# Fitting a minibinder to a phage tail collar protein

A tryptophan in a loop of the target offers its broad indole ring at one end of this binding site, which also takes in strands and other loops. The target is a phage tail collar domain-containing protein from Paenibacillus, possibly just one domain of it, and the binder is a 93-residue minibinder.

Target sequence: MNKPYLGEIRKFTGESAPAGWVFCNGQELSVEQYQSLYAVIGAAYGGDGVNTFKVPELPQVKCFRTRENTAVQQQFMIATEGLVHEWNELRLT

Starting binder sequence: GITIRAIVRIVRDPFGRIRPYFTLEIEDDDDDDDDPDVSIIVPRYDPDTRTLDFVVIIDGEPIPFRIPVPNPSEVIFTITIEGGRITLTFTNQ

The two are predicted to dock like this:
Amino acid sequence: MNKPYLGEIRKFTGESAPAGWVFCNGQELSVEQYQSLYAVIGAAYGGDGVNTFKVPELPQVKCFRTRENTAVQQQFMIATEGLVHEWNELRLT
Amino acid sequence: GITIRAIVRIVRDPFGRIRPYFTLEIEDDDDDDDDPDVSIIVPRYDPDTRTLDFVVIIDGEPIPFRIPVPNPSEVIFTITIEGGRITLTFTNQ
């Protein structure tokens, strides 16, 4: 997987997000634990803006059944670490 | 071609903060395997400049956009990528 930009949103097929990503399910994250991502999005999507913030809630991309009749889902995920785009550099200081 | 549709509502929450709510749709309108990889850095609203800031990433190249939104409103924009041409269209409702 190519190295992402911090805050980049990609599609992913799998049960759990890879290391360095979280699914965009609108869940709360700790500001202390995800300081870099918080610097990019702040509390724009929710949370108390001091101890917690939320990621966007984005719909499932698609859901198909395989020939073995197994459900397959694609979800949006957001990078919690990665390259810093110049627009976000000042917010990390 | 690939079409990205984003609908962003920039609203004032009950605590007086201005927040974006967005829906992201990505459509591939044919079976062509030559379509570029497209992703986005999570959009944000900058209240100091009154702009909606987002970055579209096409085959690993970040392309930043800064759209003026002087008053909270619903903004719909579409990004179309065909034959190496990128077209941005937006409507303020």

All structures and effects on binding described here are computed, not measured. Each variant is made from the best design so far and compared with it, and substitutions are always in the binder.

## Ile79Val

Problem: What does removing a methyl group in strand 7 do?

Solution: Ile79Val is predicted to be neutral and is not kept. Neither side chain has a lasting contact with the target. Contacts appear elsewhere, including a hydrogen bond from the binder's Gly60 backbone to target Tyr5, but bring no clear gain.

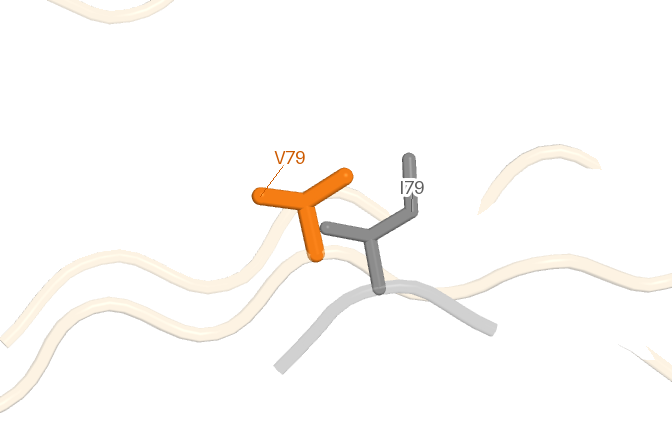
Ile79Val, with the old side chain gray and the new one orange; target residues, blue in close-ups, are too distant to be drawn here. Only one of the repeated predictions is pictured each time, with dashes for its possible hydrogen bonds; a bond that most other predictions lack is treated as absent in the text.

## Arg66Lys

Problem: Does it matter which positive side chain occupies this strand 6 position?

Solution: Arg66Lys is predicted to be neutral, so arginine stays. Both residues rest against target Trp87, and either long, positively charged side chain plausibly suits its aromatic ring.

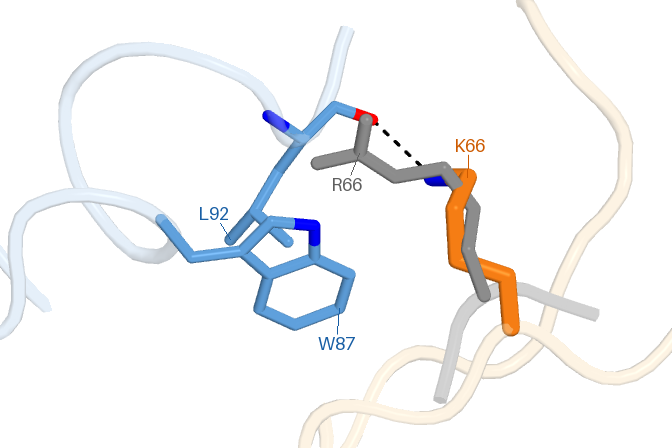
Arg66Lys beside target Trp87 and Leu92.

## Ile57Tyr

Problem: How does an aromatic ring fare at this position in strand 5?

Solution: Ile57Tyr is predicted to be strongly deleterious. Isoleucine sits against target Tyr5 and Glu8, whereas the variant cannot be placed reliably on the target. The ring may be too bulky, though there is no dependable structure to confirm it.

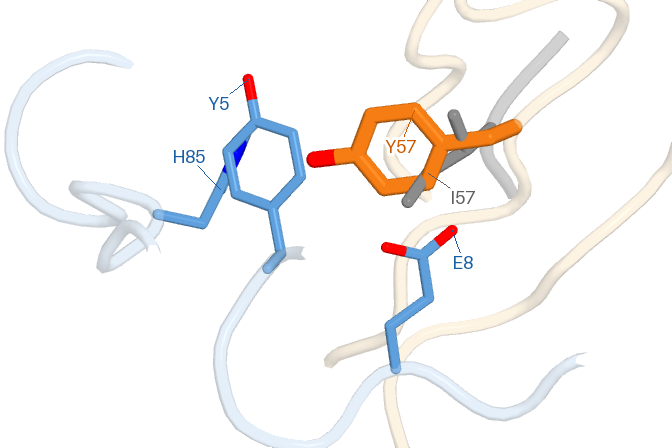
Ile57Tyr with target Tyr5, Glu8 and His85.

## Pro20Gly

Problem: What follows when glycine replaces a proline in strand 2?

Solution: Pro20Gly is predicted to be beneficial and is carried forward. Proline leans on target Ala44 and Tyr45, while glycine makes a backbone-to-backbone hydrogen bond with Ala44. Proline lacks an amide hydrogen and restricts the chain, so removing it probably permits this pairing. Binder Val42 also gains contact with target Pro56, and binder Arg44 with target Ile41.

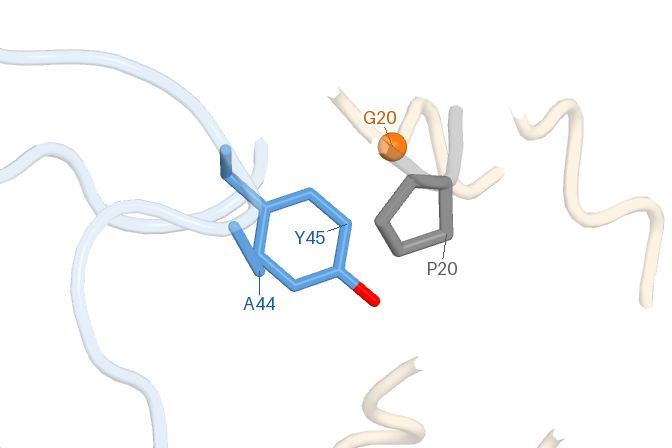
Pro20Gly next to target Ala44 and Tyr45.

## Pro43His

Problem: What does histidine do in place of the proline in the loop after strand 3?

Solution: Pro43His is predicted to be strongly deleterious. The proline's backbone hydrogen-bonds to target Tyr45, but histidine finds no stable partner and the binder shifts. A salt bridge forms between binder Asp28 and target Lys11, while binder Gly20 loses its bond to target Ala44. Here, proline's rigidity may hold the loop in a useful shape.

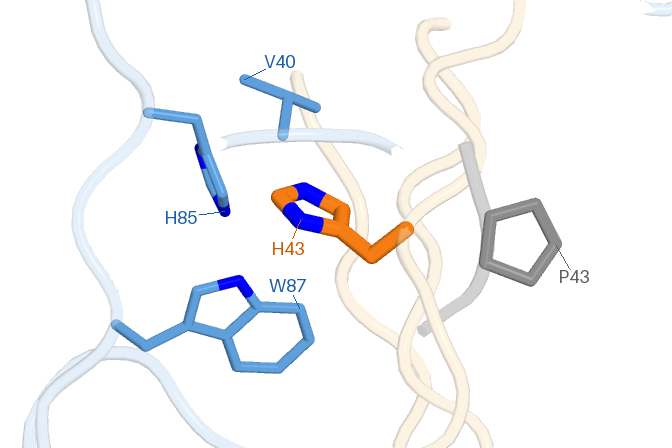
Pro43His, with the old binder laid onto the new pose, near target Val40, His85 and Trp87.

## Thr23Tyr

Problem: What is the effect of trading a small strand 2 threonine for tyrosine?

Solution: Thr23Tyr, predicted to be beneficial, joins the best design so far. Threonine lies against target Pro59, while tyrosine only grazes target Leu58 and Pro59. Elsewhere, the binder's Ile26 backbone gains a hydrogen bond to target Lys11, and binder Pro64 leaves target His85. Tyrosine's own contacts do not explain the gain, which might reflect a small adjustment of the strand.

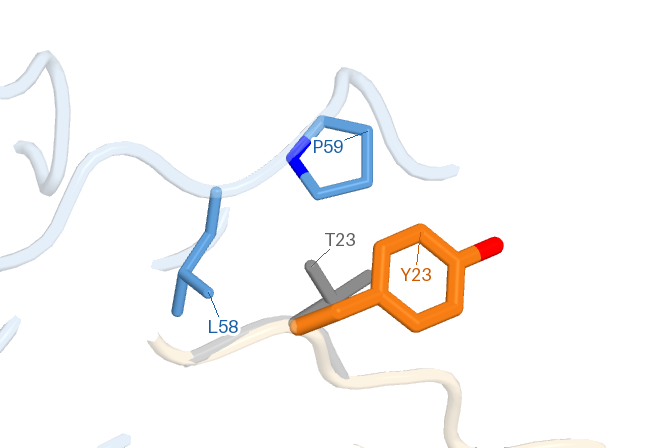
Thr23Tyr alongside target Leu58 and Pro59.

## Ile40Tyr, Ile41His and Arg66Ile

Problem: How do two polar rings in strand 3 combine with an isoleucine in strand 6?

Solution: Together, Ile40Tyr, Ile41His and Arg66Ile are predicted to be strongly deleterious. Beforehand, binder Ile40 pairs with the backbone of target Ile9, binder Ile41 meets target Tyr5, Gly7 and Glu8, and binder Arg66 lies on target Trp87. Afterward, no trustworthy arrangement emerges. Disturbed strand pairing is a possible cause, but no single substitution can be blamed.

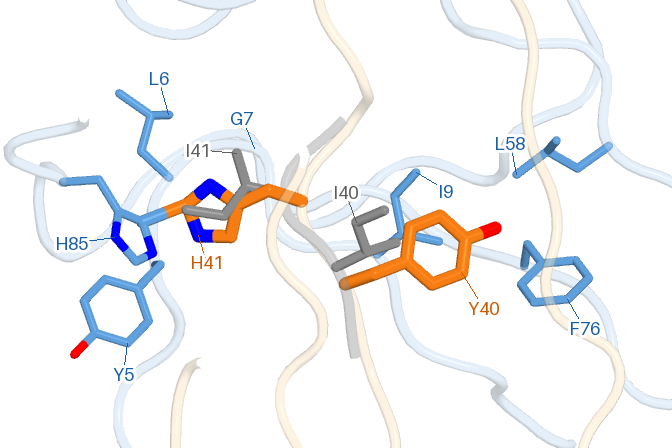
Ile40Tyr and Ile41His amid target residues including Tyr5, Gly7, Ile9 and Phe76.

## Leu24Lys

Problem: What happens when this strand 2 position takes a positive charge?

Solution: Leu24Lys is predicted to be strongly deleterious. Leucine nestles against target Leu58 and Phe76, whereas lysine keeps no consistent contact. The binder moves, and its Arg19 and Gly20 lose their hydrogen bonds to the target backbone. The likely reason is the cost of burying a charge against nonpolar side chains.

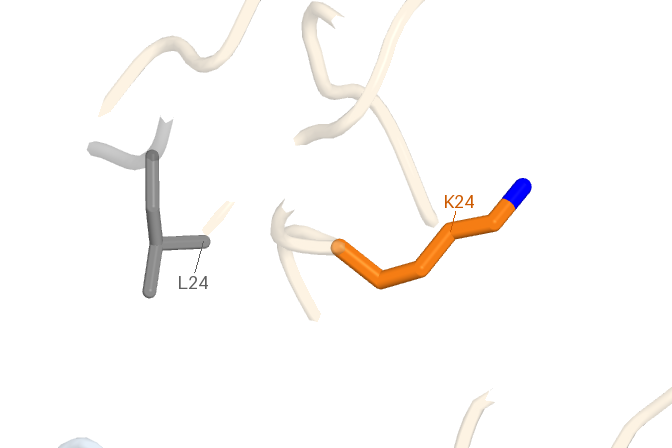
Leu24Lys, with the old binder laid onto the new pose and no target residue near enough to draw.

## Tyr21Pro, Ile63Thr and Gly83Asp

Problem: What comes of changing strand 2, strand 6 and a loop at once?

Solution: The combination of Tyr21Pro, Ile63Thr and Gly83Asp is predicted to be deleterious. Binder position 21 loses its light touch on target Tyr45, and the other two have no persistent contact before or after. Hydrogen bonds from binder Arg19 and Gly20 to target Ala43, Ala44 and Gly47 disappear. Proline may distort the strand beside them, although its effect is not isolated.

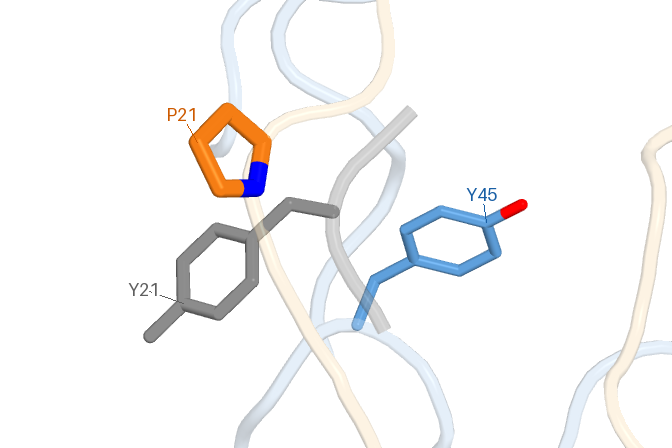
Tyr21Pro near target Tyr45.

## Tyr21Lys, Leu24Val and Val55Ile

Problem: How does the design respond to lysine and valine in strand 2, with isoleucine in strand 5?

Solution: Tyr21Lys, Leu24Val and Val55Ile are jointly predicted to be deleterious. Lysine skims target Tyr45 as tyrosine does, Val24 still reaches target Leu58 and Phe76, and Ile55 touches target Trp87 as well as His85. Binder Ile26, however, loses its backbone bond to target Lys11. That loss may matter, but the contacts do not identify the substitution responsible.

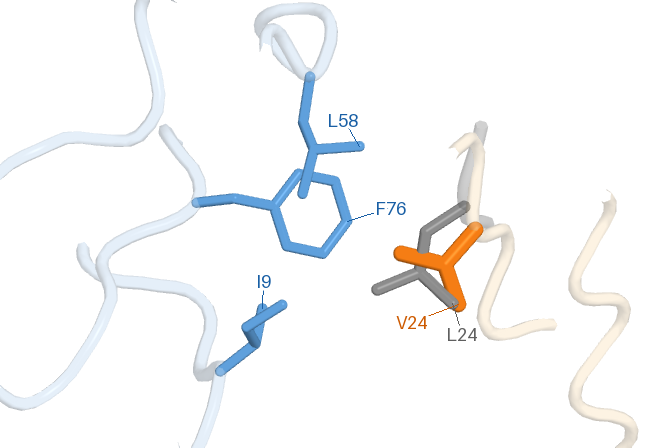
Leu24Val facing target Ile9, Leu58 and Phe76.

## Leu24Met

Problem: How does unbranched methionine compare with leucine in strand 2?

Solution: Leu24Met is predicted to be neutral, and leucine is retained. Methionine meets the same target residues, Leu58 and Phe76, which suggests that this patch accepts another nonpolar side chain of similar volume.

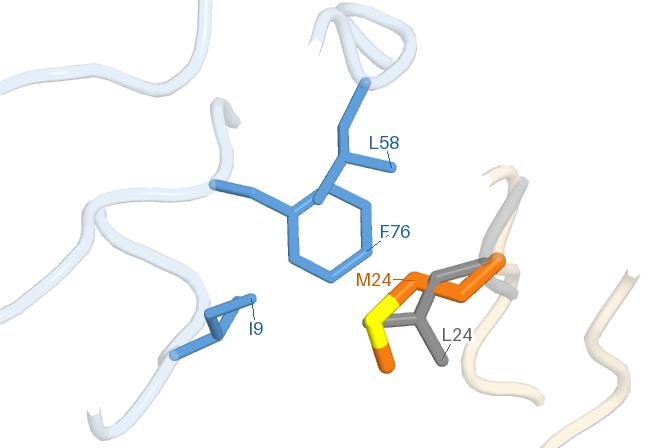
Leu24Met with target Ile9, Leu58 and Phe76.

## Leu24Phe, Asp53Glu and Phe65Tyr

Problem: What results from enlarging side chains in strands 2, 5 and 6?

Solution: As a set, Leu24Phe, Asp53Glu and Phe65Tyr are predicted to be deleterious. Binder Phe24 keeps target Leu58 and Phe76 and adds Ile9. Binder Glu53 stays on target Trp87 and gains a salt bridge with target Arg91, while binder position 65 still only brushes Trp87. These added contacts leave the decline unexplained.

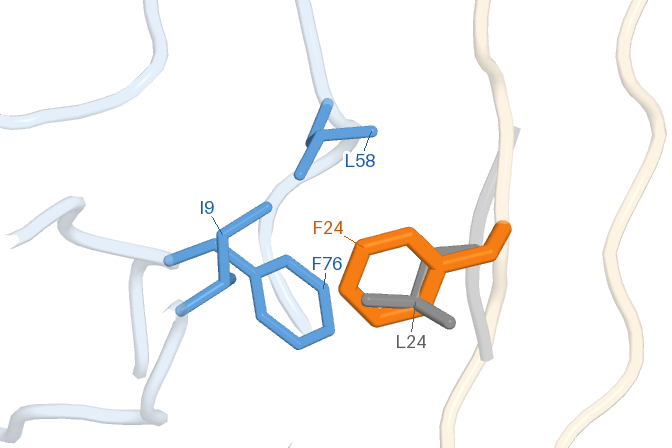
Leu24Phe beside target Ile9, Leu58 and Phe76.

## Ile2Val, Gly20Leu and Phe22Leu

Problem: What do two leucines in strand 2 and a valine in strand 1 do together?

Solution: Ile2Val, Gly20Leu and Phe22Leu are predicted to be beneficial as a group, and all are carried forward. Binder Leu20 preserves the backbone bond to target Ala44 and adds contact with target Tyr45. Binder Leu22 keeps target Pro56 and Leu58 but gives up Ile9 and Tyr45, and position 2 has no regular partner either way.

Binder Arg17 also gains a hydrogen bond to the target's Asp48 backbone, and binder Val55 reaches target Trp87. The leucines may share the nonpolar surface more comfortably, but the credit belongs to the whole set.

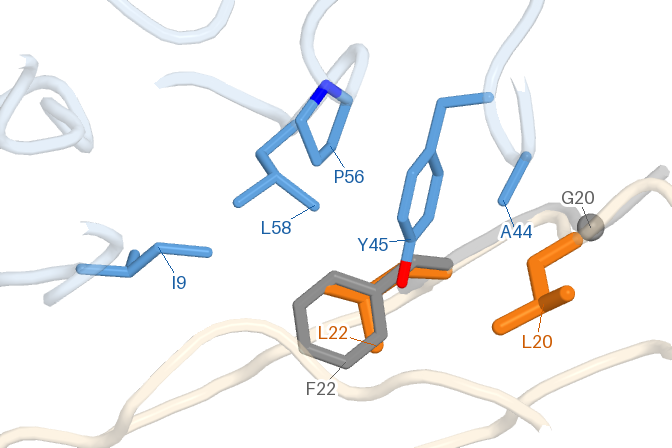
Gly20Leu and Phe22Leu with target Ile9, Ala44, Tyr45, Pro56 and Leu58.

## Leu22Ile, Leu24Ile and Asp37Glu

Problem: What if two strand 2 leucines become their isomer and an acidic loop residue lengthens?

Solution: Leu22Ile, Leu24Ile and Asp37Glu in combination are predicted to be strongly deleterious. The binder changes position, and the isoleucines lose the leucines' contacts with target Pro56, Leu58 and Phe76. Binder residue 37 has no settled contact in either form. Branching next to the backbone may fit this surface poorly, though neither isoleucine is tested alone.

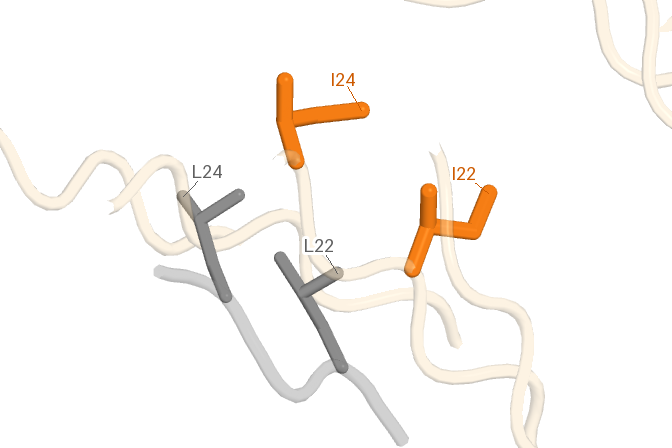
Leu22Ile and Leu24Ile, with the old binder laid onto the new pose and no target residue within drawing range.

## Leu22Asp

Problem: How does a short acidic side chain behave at this strand 2 position?

Solution: Leu22Asp is predicted to be strongly deleterious. Aspartate touches and hydrogen-bonds to target Tyr45, but abandons leucine's partners, target Pro56 and Leu58. Binder Arg17 and Arg19 also lose their bonds to target Asp48 and Gly47, respectively. The new hydrogen bond probably cannot repay the lost packing and the cost of stripping water from a carboxylate.

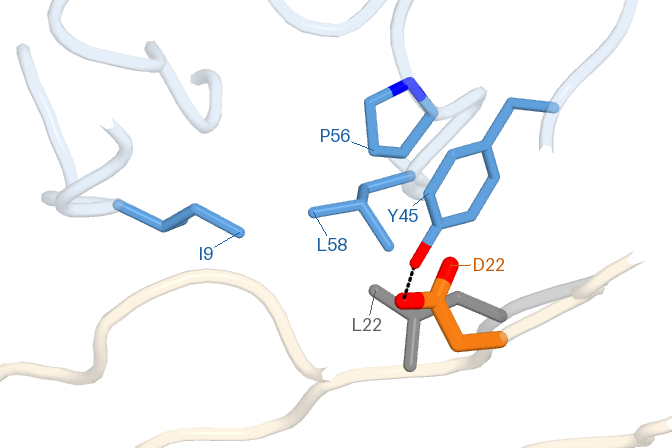
Leu22Asp among target Ile9, Tyr45, Pro56 and Leu58.

## Arg19Phe

Problem: What changes when phenylalanine takes the place of an arginine in strand 2?

Solution: Arg19Phe is predicted to be neutral and is not adopted. Arginine hydrogen-bonds to the backbone of target Ala43 and Gly47 and rests on Gly46, whereas phenylalanine only skims target Ala43, Ala44 and Gly46. Binder Arg17 loses its bond to target Asp48 too. These bonds may add little overall, perhaps because water competes for them.

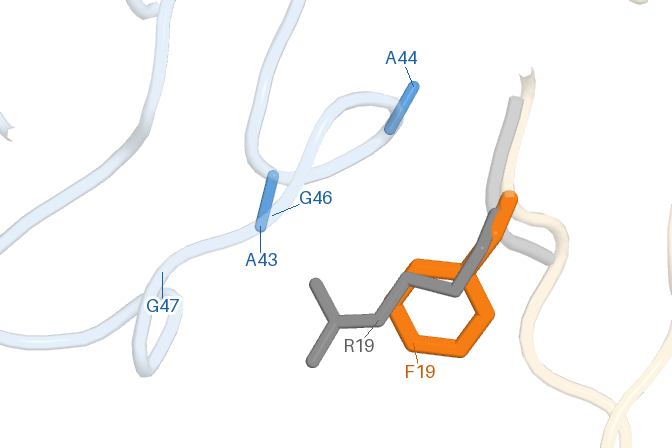
Arg19Phe by target Ala43, Ala44, Gly46 and Gly47.

## The final design

The best design overall carries Ile2Val, Pro20Leu (by way of glycine), Phe22Leu and Thr23Tyr. Its predicted binding is far better than that of the start, and its interface is modelled with confidence.

Final binder sequence: GVTIRAIVRIVRDPFGRIRLYLYLEIEDDDDDDDDPDVSIIVPRYDPDTRTLDFVVIIDGEPIPFRIPVPNPSEVIFTITIEGGRITLTFTNQ

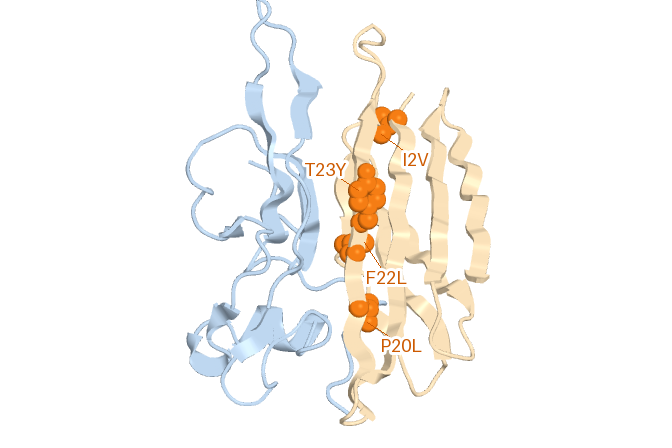
The whole final complex, with the target pale blue, the binder pale orange and side chains that differ from the start as orange spheres.

## What this target wants from a binder

The predictions favor backbone pairing supported by nonpolar packing. Binder Ile40 and Val42 pair with target Ile9 and Gly7, and binder position 20 pairs with target Ala44 as glycine or leucine, but not as proline. The backbones of binder Pro43 and Ile26 bond to target Tyr45 and Lys11, respectively.

Against target Pro56, Leu58 and Phe76, the favored binder side chains are leucine at 22 and leucine or methionine at 24, with tyrosine preferred to threonine between them. Binder Ile41 and Ile57 cover target Tyr5, while Val55, Pro64 and either arginine or lysine at 66 meet target Trp87. Binder position 19 tolerates arginine or phenylalanine.

In the binder, the predictions argue against charge at 22 or 24, tyrosine at 57 and histidine at 43. More tentatively, because they come only in combinations, they disfavor proline at 21, isoleucine at 22, valine, isoleucine or phenylalanine at 24, and polar rings at 40 and 41.